# Redesigning an antibody against a Limnohabitans cystatin domain

The target, a cystatin domain protein from an unclassified Limnohabitans: MGGAWAPADAFSPEVQEAARFAVQTFAVQNKARVLYKDVTQARQQVVAGLNFELQLQVTLDGTSRSVSATVWRQPDGSYRLRAWEWLD

The starting antibody Fv: VH: DVQLVESGGGLVQPGGSRKLSCAASGFTFSDYQMHWVRQAPEMGLEWVAYIRAPEPPAYYGDTVKGRFTISRDNPKNTLFLQMTSLRSEDTAMYYCARDHADAGGIPEGFGYWGQGTSVTVSS VL: NIMLTQSPSSLAVSAGERVTMSCKSTQSVEERLFGLNILAWYQQKPGQSPKLLIYWASTRHSGVPDRFTGSGSGTDFTLTINSVQPEDLAVYYCHQDFEWFTFGGGTKLEIK

Folding the sequences together gives this model.
């Protein structure tokens, strides 16, 4: 069981790297034209490593979309995309 | 050598229909997102339609929504634009254009264009 | 939708002169995670189809002469031709595909 979720700075290098990973991974896995627009909210949770829960604005095939992405940064520094949920 | 060749243009009456083709060669067609772009006489470029690779979805400019359909036949390396309910303002040179291949990559603009095919909508 | 405004609409210069032309967008076209502006420039010579010159605001497409330089970021972009040649007679279009796919109105370049 991990720690409590706490706010994270959307502009921090850590959140930006997690956002980059989430968008790239989703795009490759789905052969999708997805471009990052913004992180509108970020939270983090201490686990074995860190979980990031990110609310993102992206484009999908040119259309603005909102998404909640969960990214796990493992203790060794590698990333896993744990969830991608369209909010709109 | 990347090559795109449009065909199927010509004179058509208002309210009519026409299907344009774009024959592709020199690349793996099914890897590339494709567009139609048009240019009315002495006017600028207007984006018309987009189709994802290898398969739909497809999207349309506001001026053609509901009237035009973009499609692709990947085994035949051919892009199509089915036009219906044509109006005089659809008179233009129609180009097919190749977007970038990497679906997970950052768009690089339209690197290759065909020579165009002319559609004239006139009574 | 992101609209692109190009200026001037036309200009005429002598061969060898330096030319600048502007493209302004109503919203940022920057993909901030990679720091790339999703903005391209095309050249369309009389009677020809468009040809890609510049993408990502400042990267020359293969085979494009060094005299063509793109610059700018966010909402303000410039195409510069450092020493105009007679063969540069064309209309130049900017284009964004960050959100939807939009072209500017073009800048017509004539050589005196």
């Amino acid at each position: 069981m991990g720690g409590a979720w706490a706010p994270a700075d959307a502009f921090s290098p850590e959140v930006q790297e997690a956002a980059r990973f989430a968008v790239q991974t989703f795009a490759v896995q789905n052969k999708a034209r997805v471009l990052y627009k913004d992180v509108t909210q970020a939270r983090q949770q201490v686990v074995a490593g860190l979980n990031f829960e990110l609310q993102l604005q992206v484009t999908l095939d040119g259309t603005s979309r909102s998404v909640s992405a969960t990214v796990w940064r493992q203790p060794d520094g590698s990333y896993r995309l744990r969830a991608w949920e369209w909010l709109d | 050598d990347v090559q795109l060749v449009e065909s199927g243009g010509g004179l058509v009456q208002p309210g009519g229909s026409r299907k344009l083709s774009c024959a592709a060669s020199g690349f793996t067609f099914s890897d590339y997102q494709m567009h139609w772009v048009r240019q009315a006489p002495e006017m600028g470029l207007e984006w018309v339609a987009y189709i994802r690779a290898p398969e739909p979805p497809a999207y349309y400019g506001d001026t053609v929504k509901g009237r035009f359909t973009i499609s692709r036949d990947n085994p035949k390396n051919t892009l199509f634009l089915q036009m219906t309910s044509l109006r005089s303002e659809d008179t233009a040179m129609y180009y097919c254009a190749r977007d970038h291949a990497d679906a997970g990559g950052i768009p690089e603009g339209f690197g290759y264009w065909g020579q165009g095919t002319s559609v004239t909508v006139s009574s | 939708n992101i609209m692109l405004t190009q200026s001037p609409s036309s200009l005429a210069v002598s061969a060898g002169e330096r030319v600048t032309m502007s493209c302004k967008s109503t919203q940022s076209v920057e993909e901030r995670l990679f720091g790339l502006n999703i903005l391209a420039w095309y050249q369309q010579k009389p009677g020809q189809s468009p040809k890609l010159l510049i993408y990502w605001a400042s990267t020359r497409h293969s085979g494009v002469p060094d005299r063509f330089t793109g610059s700018g970021s966010g909402t303000d972009f410039t195409l510069t031709i450092n020493s105009v040649q007679p063969e540069d007679l064309a209309v130049y279009y900017c284009h964004q595909d960050f959100e939807w796919f939009t072209f500017g109105g073009g800048t017509k370049l004539e050589i005196k």

The site spans a target helix from Gln16 to Val28, a loop carrying Lys31 to Arg33, a strand from Leu35 to Val39, and a hairpin from Thr59 to Arg65 that turns at Asp61 and Gly62. Numbering runs sequentially along each chain rather than following an antibody scheme.

All structures and binding effects here are computed, and would need experiments to confirm them.

## Heavy-chain Tyr50Lys with light-chain Thr59Lys and Asp97Phe

Heavy-chain Tyr50 packs against target Arg33 and Asp61, hydrogen-bonding to the latter. Light-chain Asp97 forms a salt bridge with target Arg33, while light-chain Thr59 has no stable contact.

With all three replaced, the design outperforms the start in silico and becomes the current lead. The new side chains hardly explain why: heavy-chain Lys50 sits near the like-charged target Arg33, light-chain Phe97 grazes target Leu35, and light-chain Lys59 stays unengaged. The gain may arise elsewhere, as light-chain Arg32 now hydrogen-bonds to target Gln16 and Tyr36.

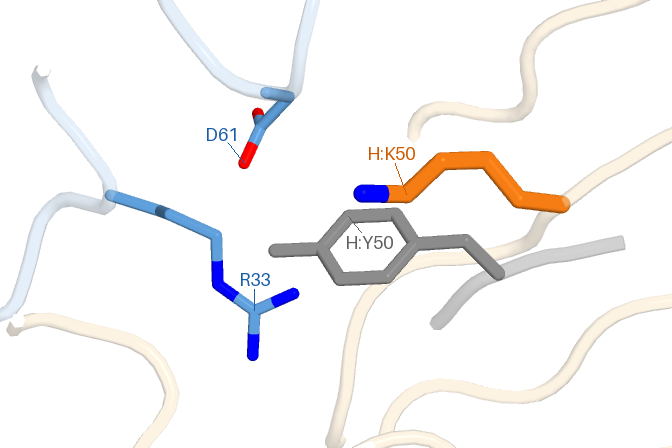
Heavy-chain Tyr50Lys beside target Arg33 and Asp61, with the old side chain gray, the new one orange and target residues blue. In every panel, a dashed line is a polar contact in that particular model; the discussion ignores those that don't recur across predictions.

## Heavy-chain Asp102Ala and Gly104Ile

Both positions lie in CDR-H3, where Asp102 brushes target Arg33 and Gly104 skims target Lys31 and Ala32.

Computed binding goes down. Ile104 packs against target Ala27, Val28, Lys31 and Ala32, and Ala102 makes only faint contact. Losing an acid near basic residues, or glycine's flexibility, may outweigh the added packing.

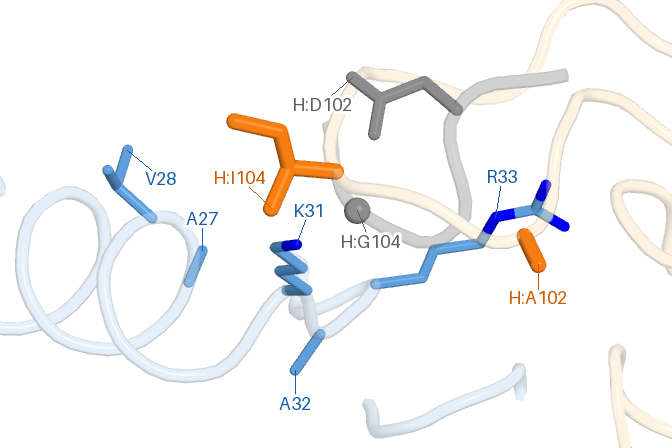
Heavy-chain Gly104Ile and Asp102Ala with target Ala27, Val28 and Lys31 to Arg33.

## Light-chain Leu33Ile and Ile38Leu

These substitutions swap isomers in CDR-L1. Leu33 rests on target Arg20 and Gln24, and Ile38 lightly touches target Leu35.

The design underperforms badly in silico, with no reliable binding mode. Hydrophobicity is essentially unchanged, so shape presumably matters at one position or both.

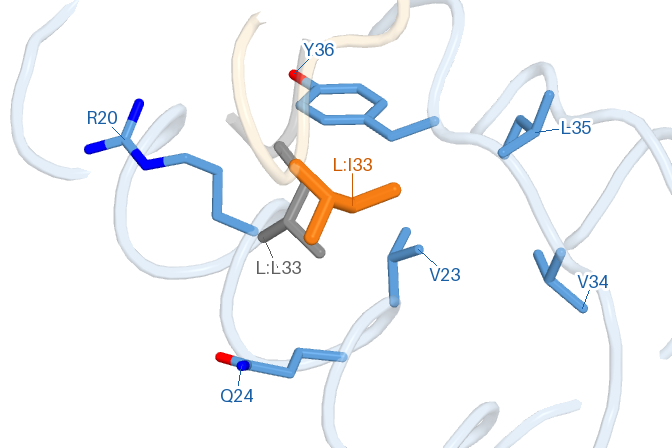
Light-chain Leu33Ile, laid onto the earlier pose, near target Arg20, Val23, Gln24 and Tyr36.

## Light-chain Leu33Pro and Glu99Met

Proline replaces the same helix-facing leucine. Methionine replaces Glu99 in CDR-L3, which forms a salt bridge with target Lys37, packs on Thr59 and hydrogen-bonds to Ser64.

Computed binding falls steeply, and the antibody cannot be placed with confidence. Methionine cannot supply the salt bridge, and proline may distort CDR-L1.

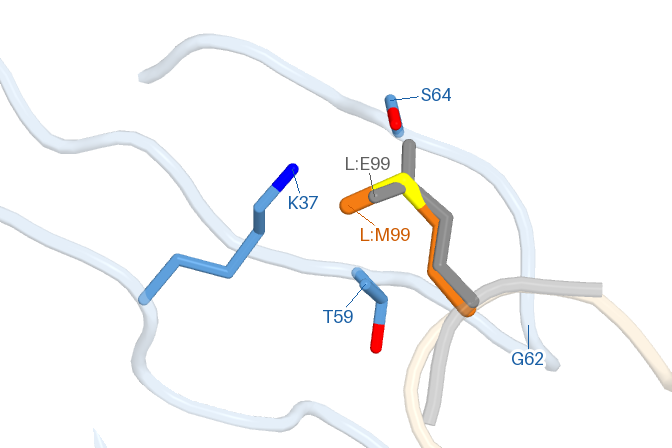
Light-chain Glu99Met, laid onto the earlier pose, with target Lys37, Thr59, Gly62 and Ser64.

## Heavy-chain Lys50Gln and Asp102Gly

This design removes two charges near target Arg33: the nearby Lys50 and the lightly touching Asp102.

It underperforms the current lead by a wide margin in silico. Gln50 just reaches target Asp61, Gly102 has no lasting contact, and light-chain Arg32 loses its hydrogen bonds to target Gln16 and Tyr36. Any relief from repulsion is apparently outweighed.

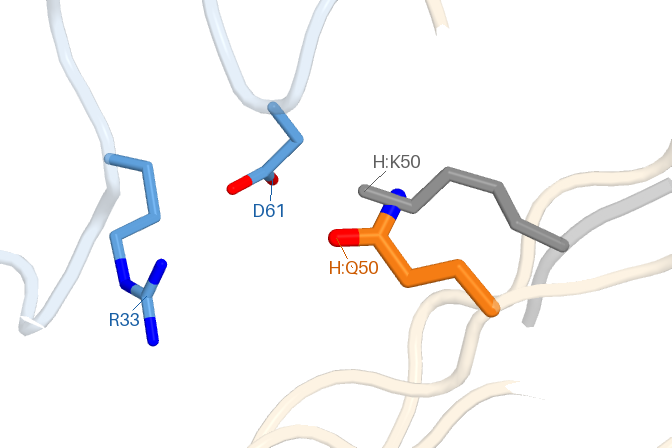
Heavy-chain Lys50Gln beside target Arg33 and Asp61.

## Heavy-chain Arg52Tyr with light-chain Leu33Gln and Phe98Leu

Heavy-chain Arg52 lies against target Asp61. Light-chain Leu33 contacts the target helix, and light-chain Phe98 covers target Leu35 and Lys37.

Computed binding drops sharply, leaving no dependable pose. A complementary charge, a nonpolar contact and an aromatic ring go at once, and any of them could matter.

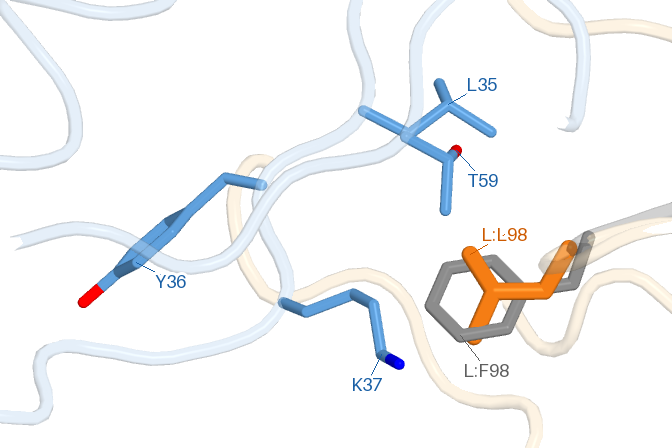
Light-chain Phe98Leu with target Leu35, Tyr36, Lys37 and Thr59.

## Heavy-chain Lys50Tyr and light-chain Leu33Val

Heavy-chain Lys50, close to target Arg33, returns to tyrosine. Light-chain Leu33, on target Arg20 and Gln24, shrinks to valine.

Computed binding goes up, making this the current lead. Heavy-chain Tyr50 regains its packing and hydrogen bond with target Asp61, while light-chain Val33 settles against target Val23, Gln24 and Tyr36. Relieved repulsion and a snugger fit could both contribute. Valine branches like isoleucine, so branching alone cannot explain the earlier Leu33Ile design.

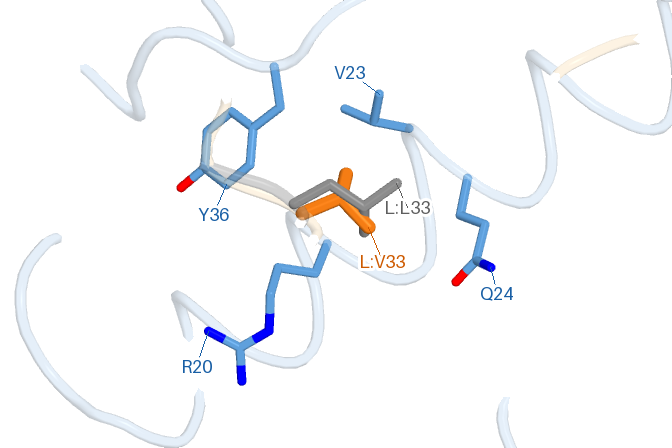
Light-chain Leu33Val among target Arg20, Val23, Gln24 and Tyr36.

## Heavy-chain Tyr59Ile and Asp99Thr with light-chain Phe98Pro

Heavy-chain Tyr59 packs on target Asp61 and Thr63, and heavy-chain Asp99 pairs with target Arg33. Light-chain Phe98 adds a backbone hydrogen bond with target Thr59 to its packing on Leu35 and Lys37.

The design underperforms severely in silico, and its pose is uncertain. Losing two rings and a salt bridge probably removes too much support.

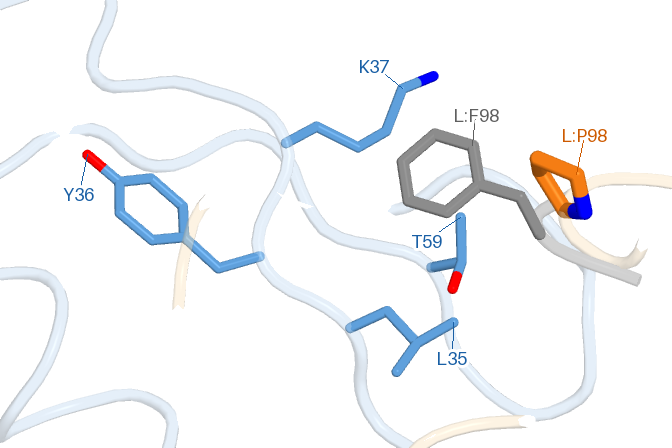
Light-chain Phe98Pro, laid onto the earlier pose, with target Leu35 to Lys37 and Thr59.

## Heavy-chain Arg52Asp and light-chain Glu99His

Both original residues form salt bridges, heavy-chain Arg52 with target Asp61 and light-chain Glu99 with target Lys37.

Computed binding plunges, and no convincing complex emerges. The likely problem is charge: aspartate would face another acid, and histidine offers the lysine no negative partner.

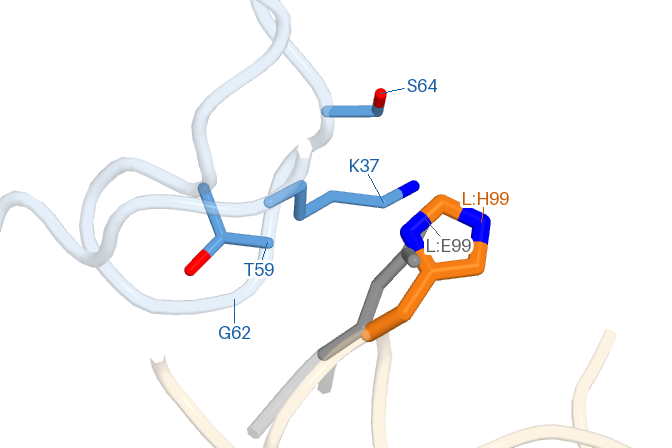
Light-chain Glu99His with target Lys37, Thr59, Gly62 and Ser64.

## Heavy-chain Gln33His and Asp99Glu

In the current lead, Gln33 in CDR-H1 has no consistent contact, while Asp99 in CDR-H3 forms a salt bridge with target Arg33.

The pair outperforms that design in silico and takes over as the current lead. His33 packs against target Arg33, and Glu99 keeps the salt bridge while adding packing of its own. A ring and a longer acid seem to enclose the arginine more fully, though their shares cannot be separated.

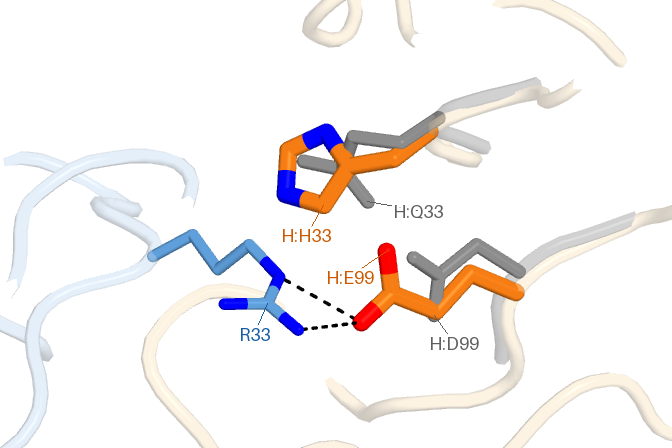
Heavy-chain Asp99Glu and Gln33His around target Arg33.

## Light-chain Arg32Asn and Phe101Tyr

Arg32 now hydrogen-bonds to target Gln16 and the backbone of Tyr36 and Lys37, packs on Tyr36, and forms a salt bridge with Asp38. Phe101 packs on target Arg33 and Gly62.

Computed binding goes down substantially. Asn32 keeps the backbone bonds but loses target Gln16 and Asp38, and Tyr101 only skims the hairpin turn. Heavy-chain His33, Tyr50 and Glu99 stop packing on target Arg33, perhaps because the added hydroxyl disturbs that cluster.

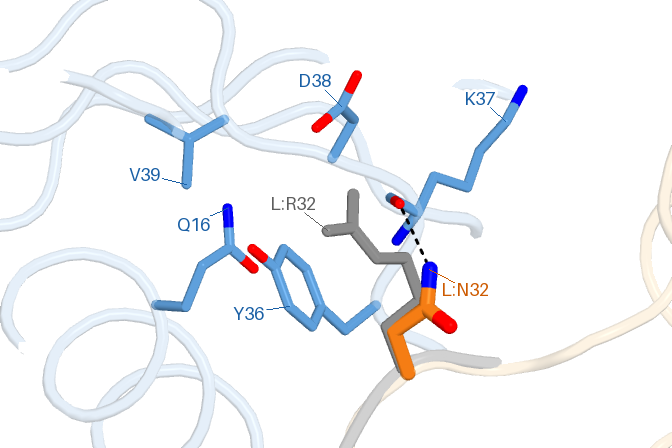
Light-chain Arg32Asn with target Gln16 and Tyr36 to Val39.

## Heavy-chain Tyr50Leu with light-chain Phe98Ile and Trp100Val

Three aromatics become aliphatic. Heavy-chain Tyr50 contacts target Arg33 and Asp61, light-chain Phe98 covers target Leu35 and Lys37, and light-chain Trp100 packs on target Thr63 while bonding backbone to backbone with Gly62.

In silico, the design underperforms heavily. Light-chain Ile98 preserves its predecessor's contacts, but light-chain Val100 loses the packing and heavy-chain Leu50 scarcely reaches target Asp61. Those two positions are the likelier causes.

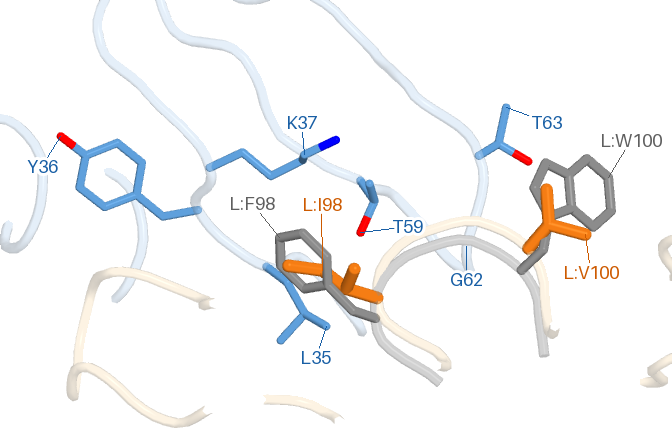
Light-chain Phe98Ile and Trp100Val with target Leu35, Lys37, Thr59, Gly62 and Thr63.

## Heavy-chain Ala103Leu and light-chain Arg32Asp

Heavy-chain Ala103 rests on target Lys31, and light-chain Arg32 links target Gln16 with the strand through Asp38.

Computed binding declines. Heavy-chain Leu103 still packs on the lysine, but light-chain Asp32 retains only its packing on target Tyr36. The lost hydrogen bonds and salt bridge plausibly account for the decline.

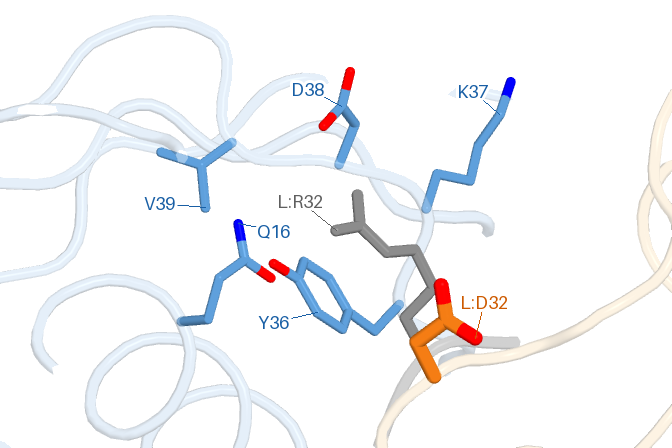
Light-chain Arg32Asp with target Gln16 and Tyr36 to Val39.

## Heavy-chain Pro57Ser and Gly104His with light-chain Phe98Tyr

Heavy-chain Pro57 grazes target Asp61, and heavy-chain Gly104 skims the end of the target helix and the following loop. Light-chain Phe98 lies on target Leu35 and Lys37.

This combination greatly underperforms in silico. Light-chain Tyr98 keeps the packing but trades the bond to target Thr59 for one to the Tyr36 backbone. Heavy-chain Ser57 has no stable contact and His104 just brushes target Gln24. Replacing proline and glycine may reshape their loops.

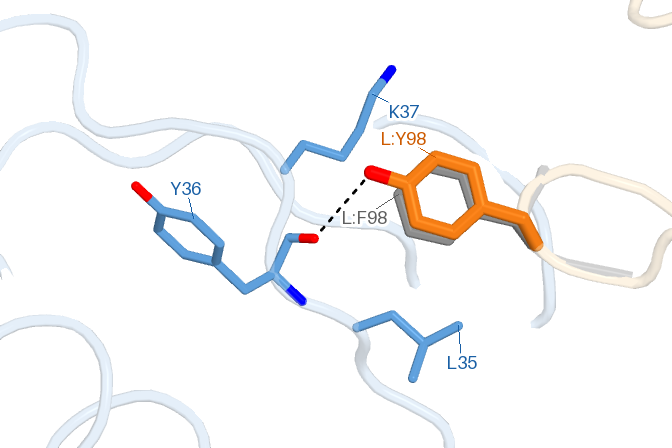
Light-chain Phe98Tyr with target Leu35, Tyr36 and Lys37.

## Light-chain Phe97Glu and Trp100Gln

Phe97 hydrogen-bonds through its backbone to target Arg33, while Trp100 engages target Gly62 and Thr63.

Computed binding goes down. Glu97 forms no salt bridge and only grazes target Arg33 and Leu35. Gln100 gains another hydrogen bond to target Gly62 but loses Thr63. Heavy-chain packing on target Arg33 also thins, suggesting that the rings help hold the interface in shape.

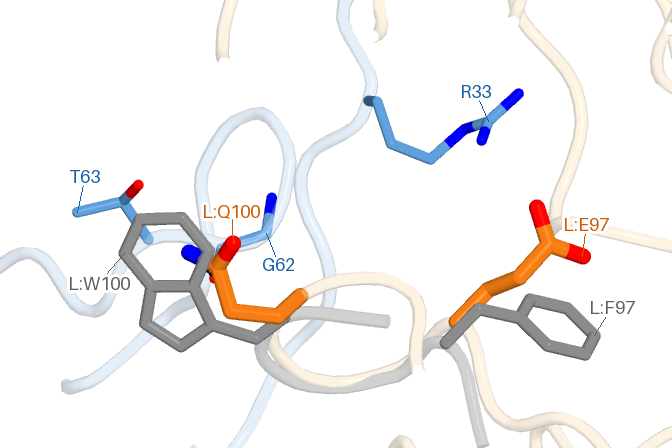
Light-chain Trp100Gln and Phe97Glu with target Arg33, Gly62 and Thr63.

## Heavy-chain Tyr59His with light-chain Glu31Asp and Phe101Ile

Heavy-chain Tyr59 packs on target Asp61 and Thr63 and hydrogen-bonds to Arg65. Light-chain Glu31 touches target Leu35, and light-chain Phe101 packs on target Arg33 and Gly62.

The result is a large fall in computed binding. Light-chain Asp31 gains a bond to the target Tyr36 backbone, but heavy-chain His59 keeps only target Asp61 and light-chain Ile101 disengages. As with Phe101Tyr, packing around target Arg33 loosens, hinting that phenylalanine supports it.

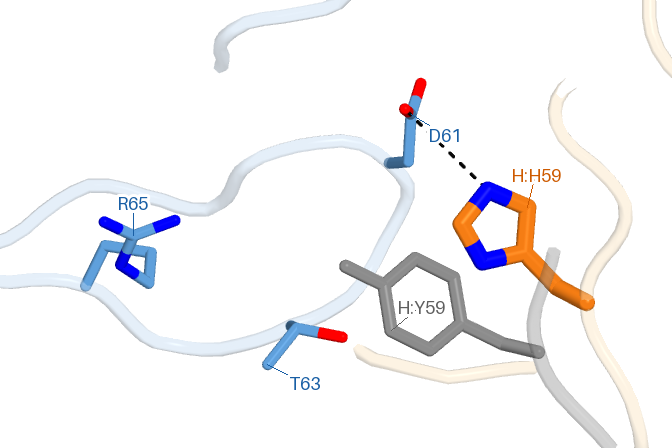
Heavy-chain Tyr59His with target Asp61, Thr63 and Arg65.

## Heavy-chain Tyr50Asn and light-chain Arg32Gln

Amides replace heavy-chain Tyr50, which spans target Arg33 and Asp61, and light-chain Arg32, which reaches target Gln16 and Asp38.

The design underperforms markedly in silico. Heavy-chain Asn50 has no lasting contact, light-chain Gln32 holds only target Tyr36, and heavy-chain Arg52 loses its salt bridge to target Asp61. The amides probably lack the reach or charge to stand in.

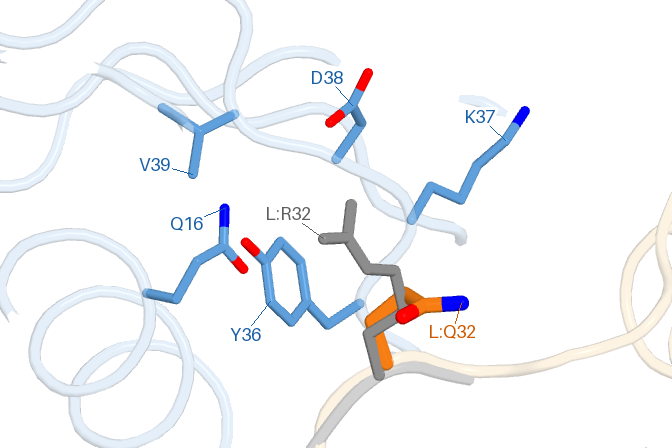
Light-chain Arg32Gln with target Gln16 and Tyr36 to Val39.

## The best design and what the target wants

The best design carries heavy-chain Gln33His and Asp99Glu with light-chain Leu33Val, Thr59Lys and Asp97Phe. It far outperforms the start in silico, with a confidently predicted interface.

Its sequence: VH: DVQLVESGGGLVQPGGSRKLSCAASGFTFSDYHMHWVRQAPEMGLEWVAYIRAPEPPAYYGDTVKGRFTISRDNPKNTLFLQMTSLRSEDTAMYYCAREHADAGGIPEGFGYWGQGTSVTVSS VL: NIMLTQSPSSLAVSAGERVTMSCKSTQSVEERVFGLNILAWYQQKPGQSPKLLIYWASKRHSGVPDRFTGSGSGTDFTLTINSVQPEDLAVYYCHQFFEWFTFGGGTKLEIK

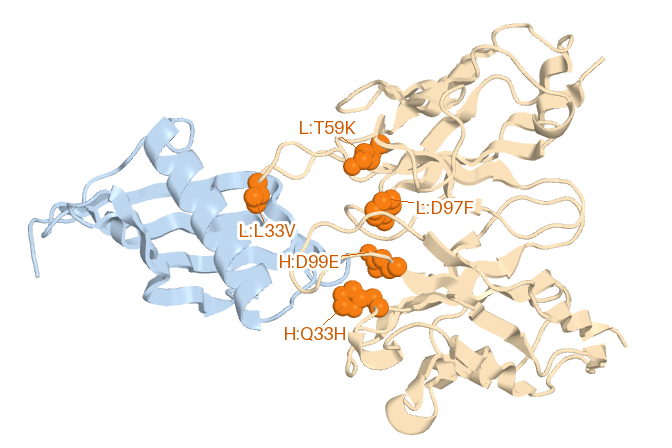
The final complex, target pale blue and antibody pale orange, with side chains that differ from the start as orange spheres.

Every design changes several positions, so individual preferences remain inferences. The predictions favor enclosing target Arg33 with an acid and rings: heavy-chain Glu99, His33 and Tyr50, and light-chain Phe101. Lysine at heavy-chain 50 appears in an improved design, but the later leads use tyrosine.

Along the target strand, they favor a long, positive light-chain Arg32 reaching Asp38, a negative light-chain Glu99 facing Lys37, and light-chain Phe98 over Leu35 and Lys37. The target hairpin suits heavy-chain Arg52 opposite Asp61, with aromatic cover from heavy-chain Tyr59 and light-chain Trp100. Against the helix, the small, nonpolar light-chain Val33 fits well.

The predictions disfavor designs that neutralize or reverse these salt bridges, shrink the aromatics around target Arg33 and the hairpin, put proline at light-chain 33 or 98, or add bulk at heavy-chain Gly104.